# Side-chain replacements in an antibody against biotin carboxyl carrier protein

The target is the biotin carboxyl carrier protein of bacterial acetyl-CoA carboxylase.

Target sequence (residues written without a prefix): MSTRTDNLLPVEAVEQLCDLMEERGLAEVEISQGEMSIRIRRAIDATVSAPLLNQSPVDAPTSEHATGDPSEMATGDDVIASPMPGMFYRSAFPEDPPFVQVGETISVGDTICLIEAMKIFNEVQVEFSCQIVEVLVDNVTAVEFGQPLFQVKRI

Starting antibody Fv (heavy chain H: and light chain L:, each numbered sequentially): VH: EVQLLESGPELVRLGASVKVSCKASGYTFTDHFMYWVKQSHGKSLEWIGYIYPGNGHASYNQKFKGKATLTVDKSSSTAFMHLNSLTSEDSAVYYCARTSYDSPTDDLTMYWGQGTSVTVSS VL: DIVMTQAAPSVPVTPGESVSISCRSSKSLVMSRGRILLYWFLQRPGQSPQLLIYRNSNRVSGVPDRFSGSGSGTAFTLRISKVEAEDVGVYYCMQGLLMTATFGGGTKLDVK

The predicted pose of the binder on its target:
Amino acid sequence: MSTRTDNLLPVEAVEQLCDLMEERGLAEVEISQGEMSIRIRRAIDATVSAPLLNQSPVDAPTSEHATGDPSEMATGDDVIASPMPGMFYRSAFPEDPPFVQVGETISVGDTICLIEAMKIFNEVQVEFSCQIVEVLVDNVTAVEFGQPLFQVKRI
Amino acid sequence: EVQLLESGPELVRLGASVKVSCKASGYTFTDHFMYWVKQSHGKSLEWIGYIYPGNGHASYNQKFKGKATLTVDKSSSTAFMHLNSLTSEDSAVYYCARTSYDSPTDDLTMYWGQGTSVTVSS
Amino acid sequence: DIVMTQAAPSVPVTPGESVSISCRSSKSLVMSRGRILLYWFLQRPGQSPQLLIYRNSNRVSGVPDRFSGSGSGTAFTLRISKVEAEDVGVYYCMQGLLMTATFGGGTKLDVK
Repeated sequence: MSTRTDNLLPVEAVEQLCDLMEERGLAEVEISQGEMSIRIRRAIDATVSAPLLNQSPVDAPTSEHATGDPSEMATGDDVIASPMPGMFYRSAFPEDPPFVQVGETISVGDTICLIEAMKIFNEVQVEFSCQIVEVLVDNVTAVEFGQPLFQVKRI
Repeated sequence: EVQLLESGPELVRLGASVKVSCKASGYTFTDHFMYWVKQSHGKSLEWIGYIYPGNGHASYNQKFKGKATLTVDKSSSTAFMHLNSLTSEDSAVYYCARTSYDSPTDDLTMYWGQGTSVTVSS
Repeated sequence: DIVMTQAAPSVPVTPGESVSISCRSSKSLVMSRGRILLYWFLQRPGQSPQLLIYRNSNRVSGVPDRFSGSGSGTAFTLRISKVEAEDVGVYYCMQGLLMTATFGGGTKLDVK
């Protein structure tokens, strides 16, 4: 596994650190230079759970996002929203059976989809038991932070 | 009948570039991922990456970032793999492949091209 | 970064006997709800690879019942009962975790 970290500019440093983490299999990297500090957690290990937004659980998302940017969405029914911008995938491997189907009941910690961001695939896990009512986004579709992905019914 | 027909064998010089094509038929090209796989002589298979022809989104094995570029031409239902800066280690058979999962029957199938031999000579 | 290891590069077998091919991963391939992202391929001489088993134990349609996959965590086995001459070739395991793929080194089945 090779390293390709040779530039510490803010944006390019983030890209190089992501590549380094991938190449070396690191879960987290932090680099400080002067007053600037860049900390990156590997997306696979830093699964960001999309909270169900039919209520106002204002304190739950802050500790789980590592960025302090909570995801809170509300509808007439519960939804699971994207915790980050990226590419949405329904399966763990291309065109493998989806993680979840409409009508299925899933439990806390179950993976419901992947979001590819910054060339890293992120598991989205549910924080409560629920039944899938509808899939709101097609496979391999770009999504934004907070965009509804699934309509669910809490159990 | 799903078919993946790859371009013919390539003999290329060290440092040059090559483009391998994979012509798809028998299905809706834009609806299914296309995979690319490398097999060096006497060696295992290596995943290169995949592309989703509907939007051109590609993802790569990090070993092939900067070496391989995946593209598609939707009008001809053809996927392409470009290899740059060829070395002797790039001499291999290259396969295109796709999978299809049919949810009603819970059936996963996989289709492969016949392989394209690339030989890098000095 | 997941390494897939097939420790036996070749396994001799007599037609009618059963054989097991082992595969190990450097990392657990188990995801939520017991989903195991382990796949088995066969490449017969002069042919393109073919998928035999997906998600550890599911046979692709048309694959004979004599092929079965088992295992969990980081250790996996492809079992071939009553081996036939057509089963000759190289068997590869592959992990498909998180939209990536890594193949094992392959195990050649020598049918005598």

All structures and binding changes here are computed predictions, not measurements.

## Round 1: H:S103Y

In the starting design, our first reference, H:S103 in CDR-H3 hydrogen-bonds to Q101. Does tyrosine here hurt or help binding?

Neither: predicted binding is about the same, and the reference stays. The tyrosine rests against Q101, so packing may make up for the lost hydrogen bond.

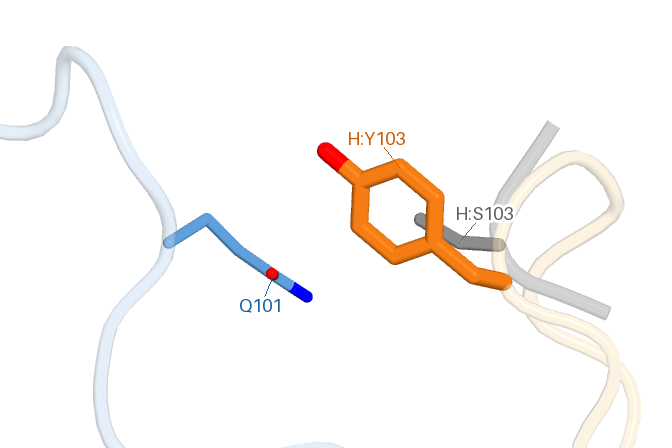
H:S103Y beside Q101, with the old side chain in gray, the new one in orange and the target in blue. Here and below, any dashes link polar atoms that lie close in one sampled model; the text goes by what most predictions agree on, which may be fewer bonds.

## Round 2: L:R33N

L:R33 in CDR-L1 forms a salt bridge with E104, hydrogen-bonds to the F99 backbone and lies against I106 and D110. In which direction does asparagine push binding?

Downward, in the model, so arginine stays. Asparagine only grazes F99, the pose shifts, and L:R35 loses its own contacts with F99. A short, neutral side chain probably cannot engage this acidic patch.

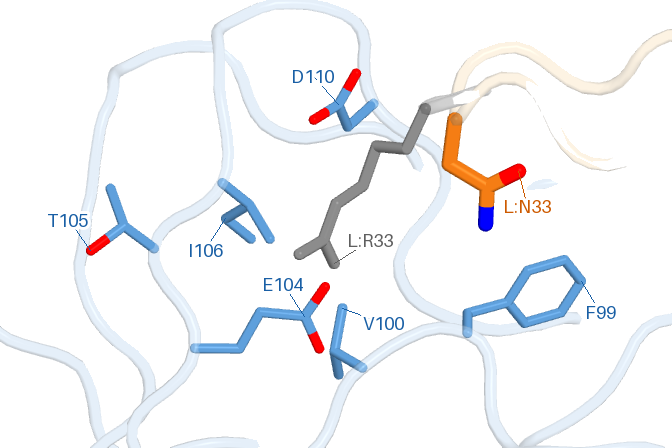
L:R33N with target residues F99, E104, I106 and D110.

## Round 3: H:Y35Q + L:M31H

H:Y35 in CDR-H1 touches F93 and P94 and hydrogen-bonds to the P94 backbone, while L:M31 in CDR-L1 contacts F99, T111 and E123. Is the pair's effect on affinity positive, negative or null?

Positive, as predicted, and this design becomes the reference. H:Q35 keeps the packing without the hydrogen bond, and L:H31 still touches F99 and T111 while hydrogen-bonding to E123. Elsewhere, H:Y50 gains packing and a hydrogen bond with Y89, and H:T99 meets E95. L:R35 loses its bond to the P97 backbone, and L:R55 its salt bridge with D96. The new polar contacts may explain the gain, but neither replacement can be credited alone.

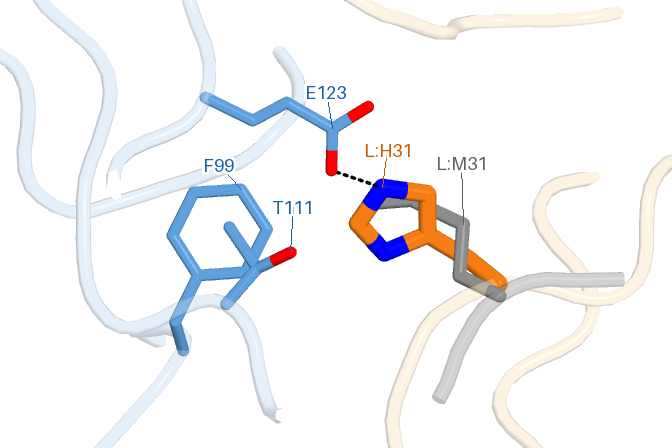
L:M31H with F99, T111 and E123, the old binder laid onto the new pose.

## Round 4: L:R55L

L:R55 in CDR-L2 now rests on P97. Does leucine improve complementarity at the interface?

No, computed binding is essentially unchanged, and the reference stands. Leucine also sits on P97, and L:R35 regains its bond to that residue's backbone. Contact with the proline apparently needs no charge.

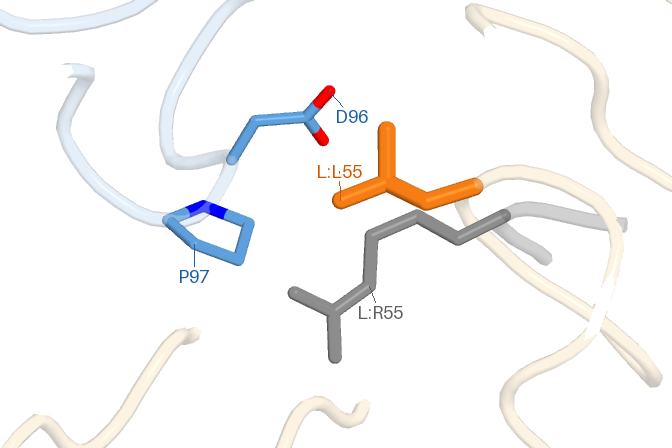
L:R55L beside target residues D96 and P97.

## Round 5: L:R35K

L:R35 in CDR-L1 hydrogen-bonds to the P98 backbone. Does lysine disrupt association with the target?

No, modelled association is about the same, and arginine is retained. Lysine finds no lasting contact with the target, which suggests that this hydrogen bond contributes little.

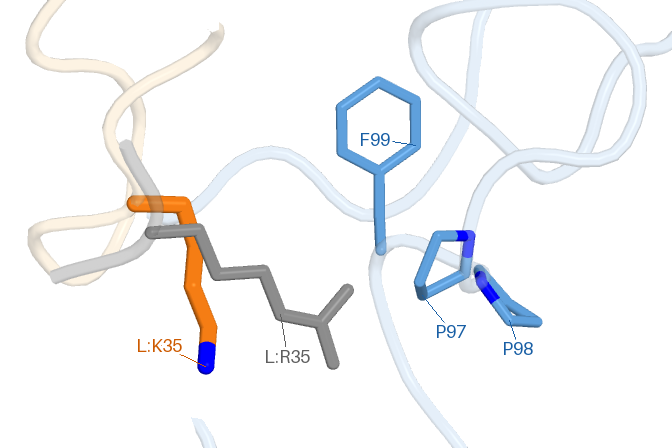
L:R35K near target residues P97, P98 and F99.

## Round 6: H:H57N + L:G96E

H:H57 in CDR-H2 lies against M87 and hydrogen-bonds to Y89 and E116, while L:G96 in CDR-L3 just brushes A92 and F93. Do these replacements hurt or help binding?

They hurt predicted binding severely and are dropped. The variant cannot be placed reliably on the target, so its contacts are unknown. Asparagine may miss the histidine's partners, or glutamate may force bulk and charge against F93, but the two effects cannot be separated.

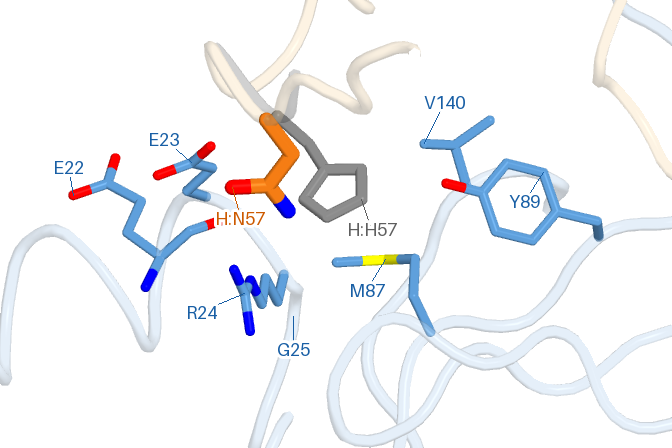
H:H57N with M87, Y89 and V140, the variant laid onto the earlier design's pose.

## Round 7: H:S103D + L:G96F

In the reference, H:S103 makes only glancing contact with Q101, as L:G96 does with A92 and F93. Which way does this pair push binding?

Sharply downward, by prediction, so neither is kept. H:D103 hydrogen-bonds to Q101, and L:F96 presses on F93 and P94. Although H:S59, H:K65 and H:T99 gain contacts, H:Q35 and H:W47 lose F93, and H:Y50 loses P94. The added ring may displace better packing by the heavy chain, though the aspartate could share the blame.

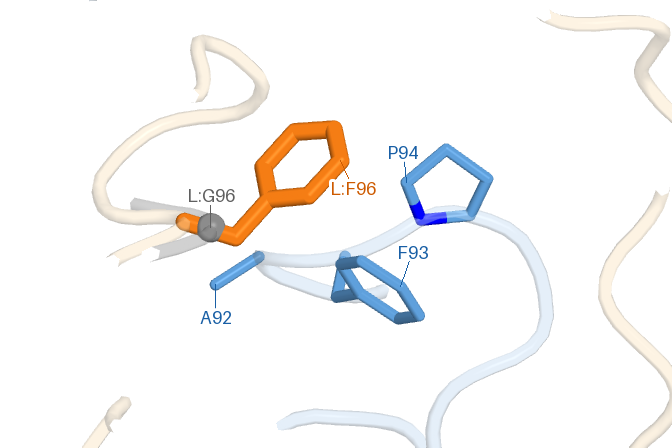
L:G96F with target residues A92, F93 and P94.

## Round 8: L:R33Y

L:R33 still pairs with E104, bonds to the F99 backbone and touches I106 and D110. Is the effect of tyrosine on affinity positive, negative or null?

The computed effect is negative, and arginine stays. Tyrosine lies across F99, V100, I106 and D110 but makes neither polar interaction. As with asparagine, the missing positive charge is a likely cause, and broader packing does not seem to compensate.

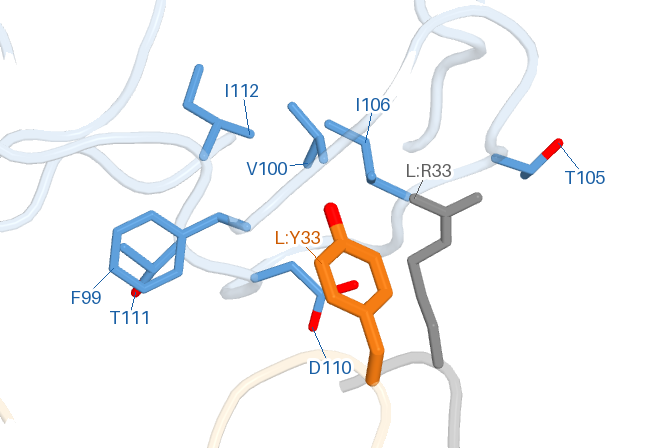
L:R33Y among target residues F99, V100, I106 and D110.

## Round 9: L:L98Q

L:L98 in CDR-L3 contacts L114 and E123, and its backbone hydrogen-bonds to that of A92. Does glutamine improve the fit?

No, predicted binding holds level, and the reference is unchanged. Glutamine keeps the A92 bond and trades packing for hydrogen bonds to E123 and the F121 backbone. H:K65 also comes near the like-charged K119. The gains and costs may roughly cancel.

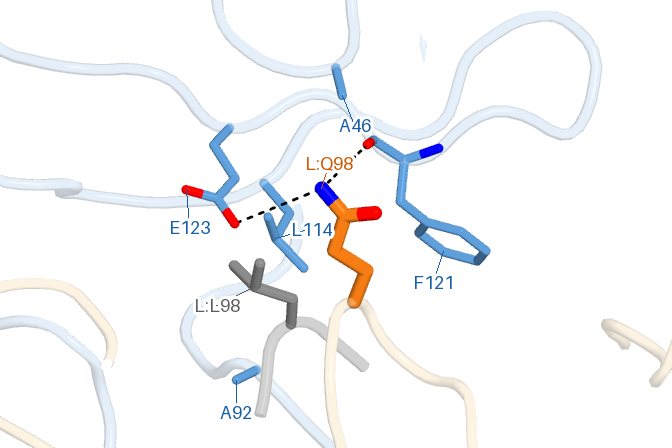
L:L98Q with target residues A92, L114, F121 and E123.

## Round 10: L:R33K

L:R33 links E104 and the F99 backbone while resting on I106 and D110. Does lysine disrupt association?

No, association is expected to be about the same, and the reference keeps arginine. Lysine forms salt bridges with E104 and D110 and bonds to the T105 backbone, while L:R35 loses its P98 bond and L:L98 its L114 contact. Alongside asparagine and tyrosine, this points to positive charge as the feature that matters.

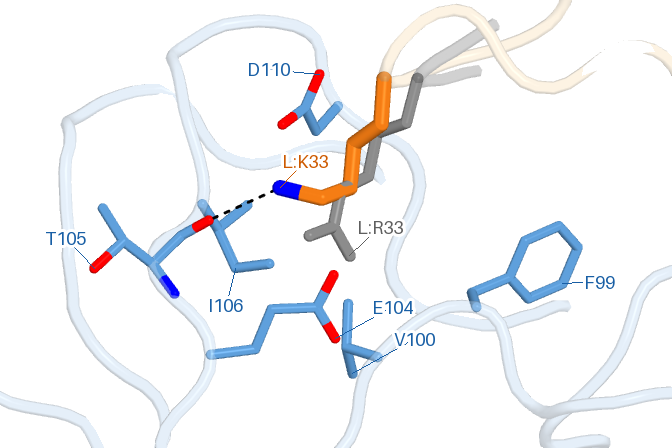
L:R33K with target residues E104, T105 and D110.

## Round 11: H:N55E

H:N55 in CDR-H2 hydrogen-bonds to the V140 backbone. Does glutamate hurt or help binding?

It hurts in the model and is set aside. Glutamate touches V140 without the hydrogen bond. A plausible reason is that its carboxylate, unlike an amide, cannot donate one to a backbone carbonyl.

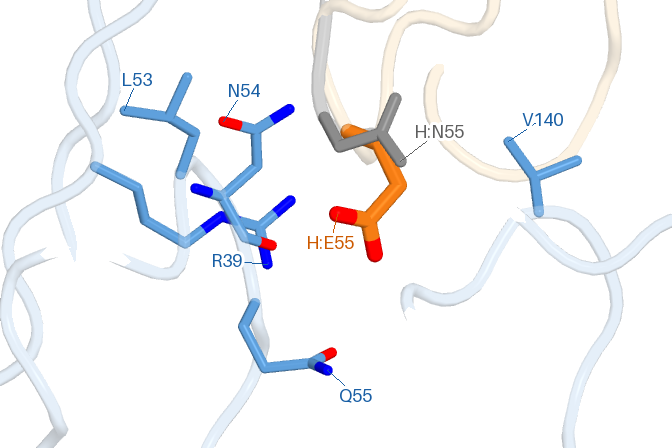
H:N55E with V140 and other nearby target residues, the old binder laid onto the new pose.

## Round 12: H:Q35Y + H:T99I

H:Q35 sits against F93 and P94, and H:T99 in CDR-H3 against E95. In which direction do tyrosine and isoleucine move binding?

Predicted binding moves downward, so the reference holds. The restored tyrosine touches P94 and bonds to its backbone, while isoleucine contacts F93 and E95. The two larger side chains may compete for room near F93, but their individual effects are unresolved.

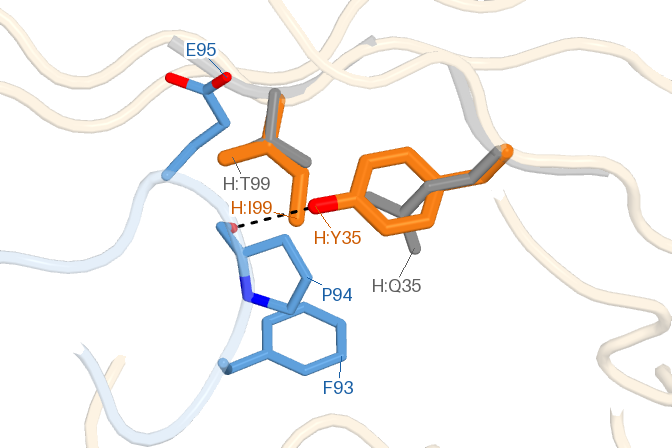
H:Q35Y + H:T99I with F93, P94 and E95, the old binder laid onto the new pose.

## Round 13: L:L37F

L:L37 in CDR-L1 scarcely reaches A92. Is the effect of phenylalanine on affinity positive, negative or null?

The predicted effect is positive, making this the new reference. The ring settles against A92 and F99, although L:H31 loses its F99 contact and L:R35 its P98 bond. The larger nonpolar side chain probably fills space that leucine leaves open.

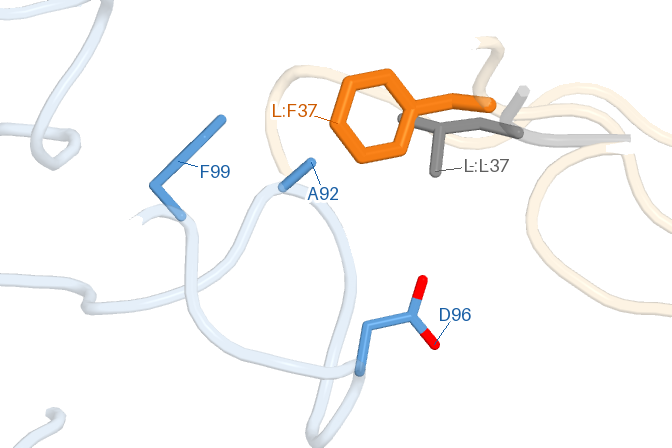
L:L37F with target residues A92, D96 and F99.

## Round 14: L:Y39K

L:Y39 in CDR-L1 touches D96 and hydrogen-bonds to it. Does lysine improve complementarity?

Yes, modelled binding improves, and the replacement joins the reference. Lysine forms a salt bridge with D96, while L:R35 stops packing against F99. D96 has lost its pairing with L:R55 in round 3, so a new positive partner probably suits it better than a neutral hydroxyl.

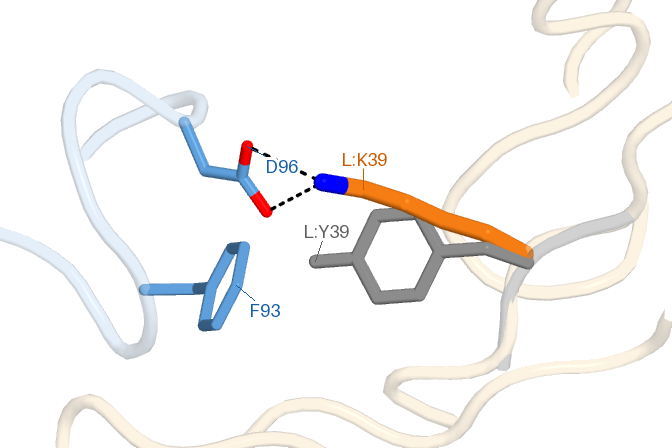
L:Y39K with F93 and D96, the old binder laid onto the new pose.

## Round 15: H:F33L

H:F33 in CDR-H1 contacts Y89, P94, E95 and V140, and its backbone hydrogen-bonds to E95. Does leucine disrupt association?

No, computed association is largely unaffected, and phenylalanine stays. Leucine keeps all these contacts except Y89. H:L108 gains packing with P97, and H:H32 loses packing with E95. A sizeable nonpolar side chain appears sufficient, even without a ring.

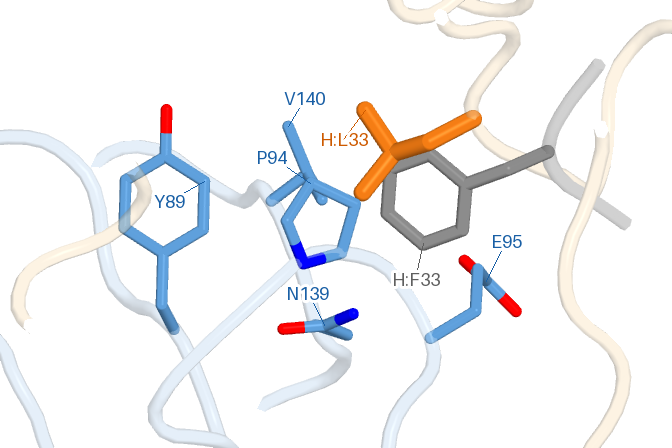
H:F33L with target residues Y89, P94, E95 and V140.

## The resulting design

The best design carries H:Y35Q + L:M31H + L:L37F + L:Y39K and is predicted to bind far better than the starting antibody.

Its sequence: VH: EVQLLESGPELVRLGASVKVSCKASGYTFTDHFMQWVKQSHGKSLEWIGYIYPGNGHASYNQKFKGKATLTVDKSSSTAFMHLNSLTSEDSAVYYCARTSYDSPTDDLTMYWGQGTSVTVSS VL: DIVMTQAAPSVPVTPGESVSISCRSSKSLVHSRGRIFLKWFLQRPGQSPQLLIYRNSNRVSGVPDRFSGSGSGTAFTLRISKVEAEDVGVYYCMQGLLMTATFGGGTKLDVK

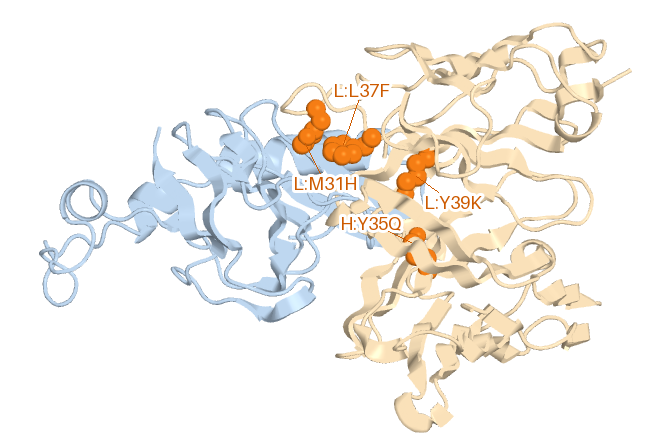
The whole final complex, with the target in pale blue, the binder in pale orange and the side chains that differ from the start as orange spheres.

## What this target wants from a binder

The predictions favor a binder that surrounds the target loop from A92 to F99. H:Q35, H:W47, H:Y50, L:M94 and L:M99 pack around F93 and P94, while CDR-L3 bonds to A92 backbone to backbone. Phenylalanine is preferred to leucine at L:37, whereas either serves at H:33. Glutamine at H:35 and histidine at L:31 are favored as a pair.

The predictions also favor positive charges facing acidic residues: lysine at L:39 for D96, and arginine or lysine at L:33 for the E104 and D110 patch. At H:55, an amide suits the V140 backbone. H:103, L:35, L:55 and L:98 each tolerate the single replacement tried.

The model argues against neutral residues at L:33, glutamate at H:55, and tyrosine at H:35 combined with isoleucine at H:99. Both of the largest predicted losses involve replacing L:G96, though never alone, so keeping that glycine is prudent, as is keeping H:H57 with its bonds to Y89 and E116.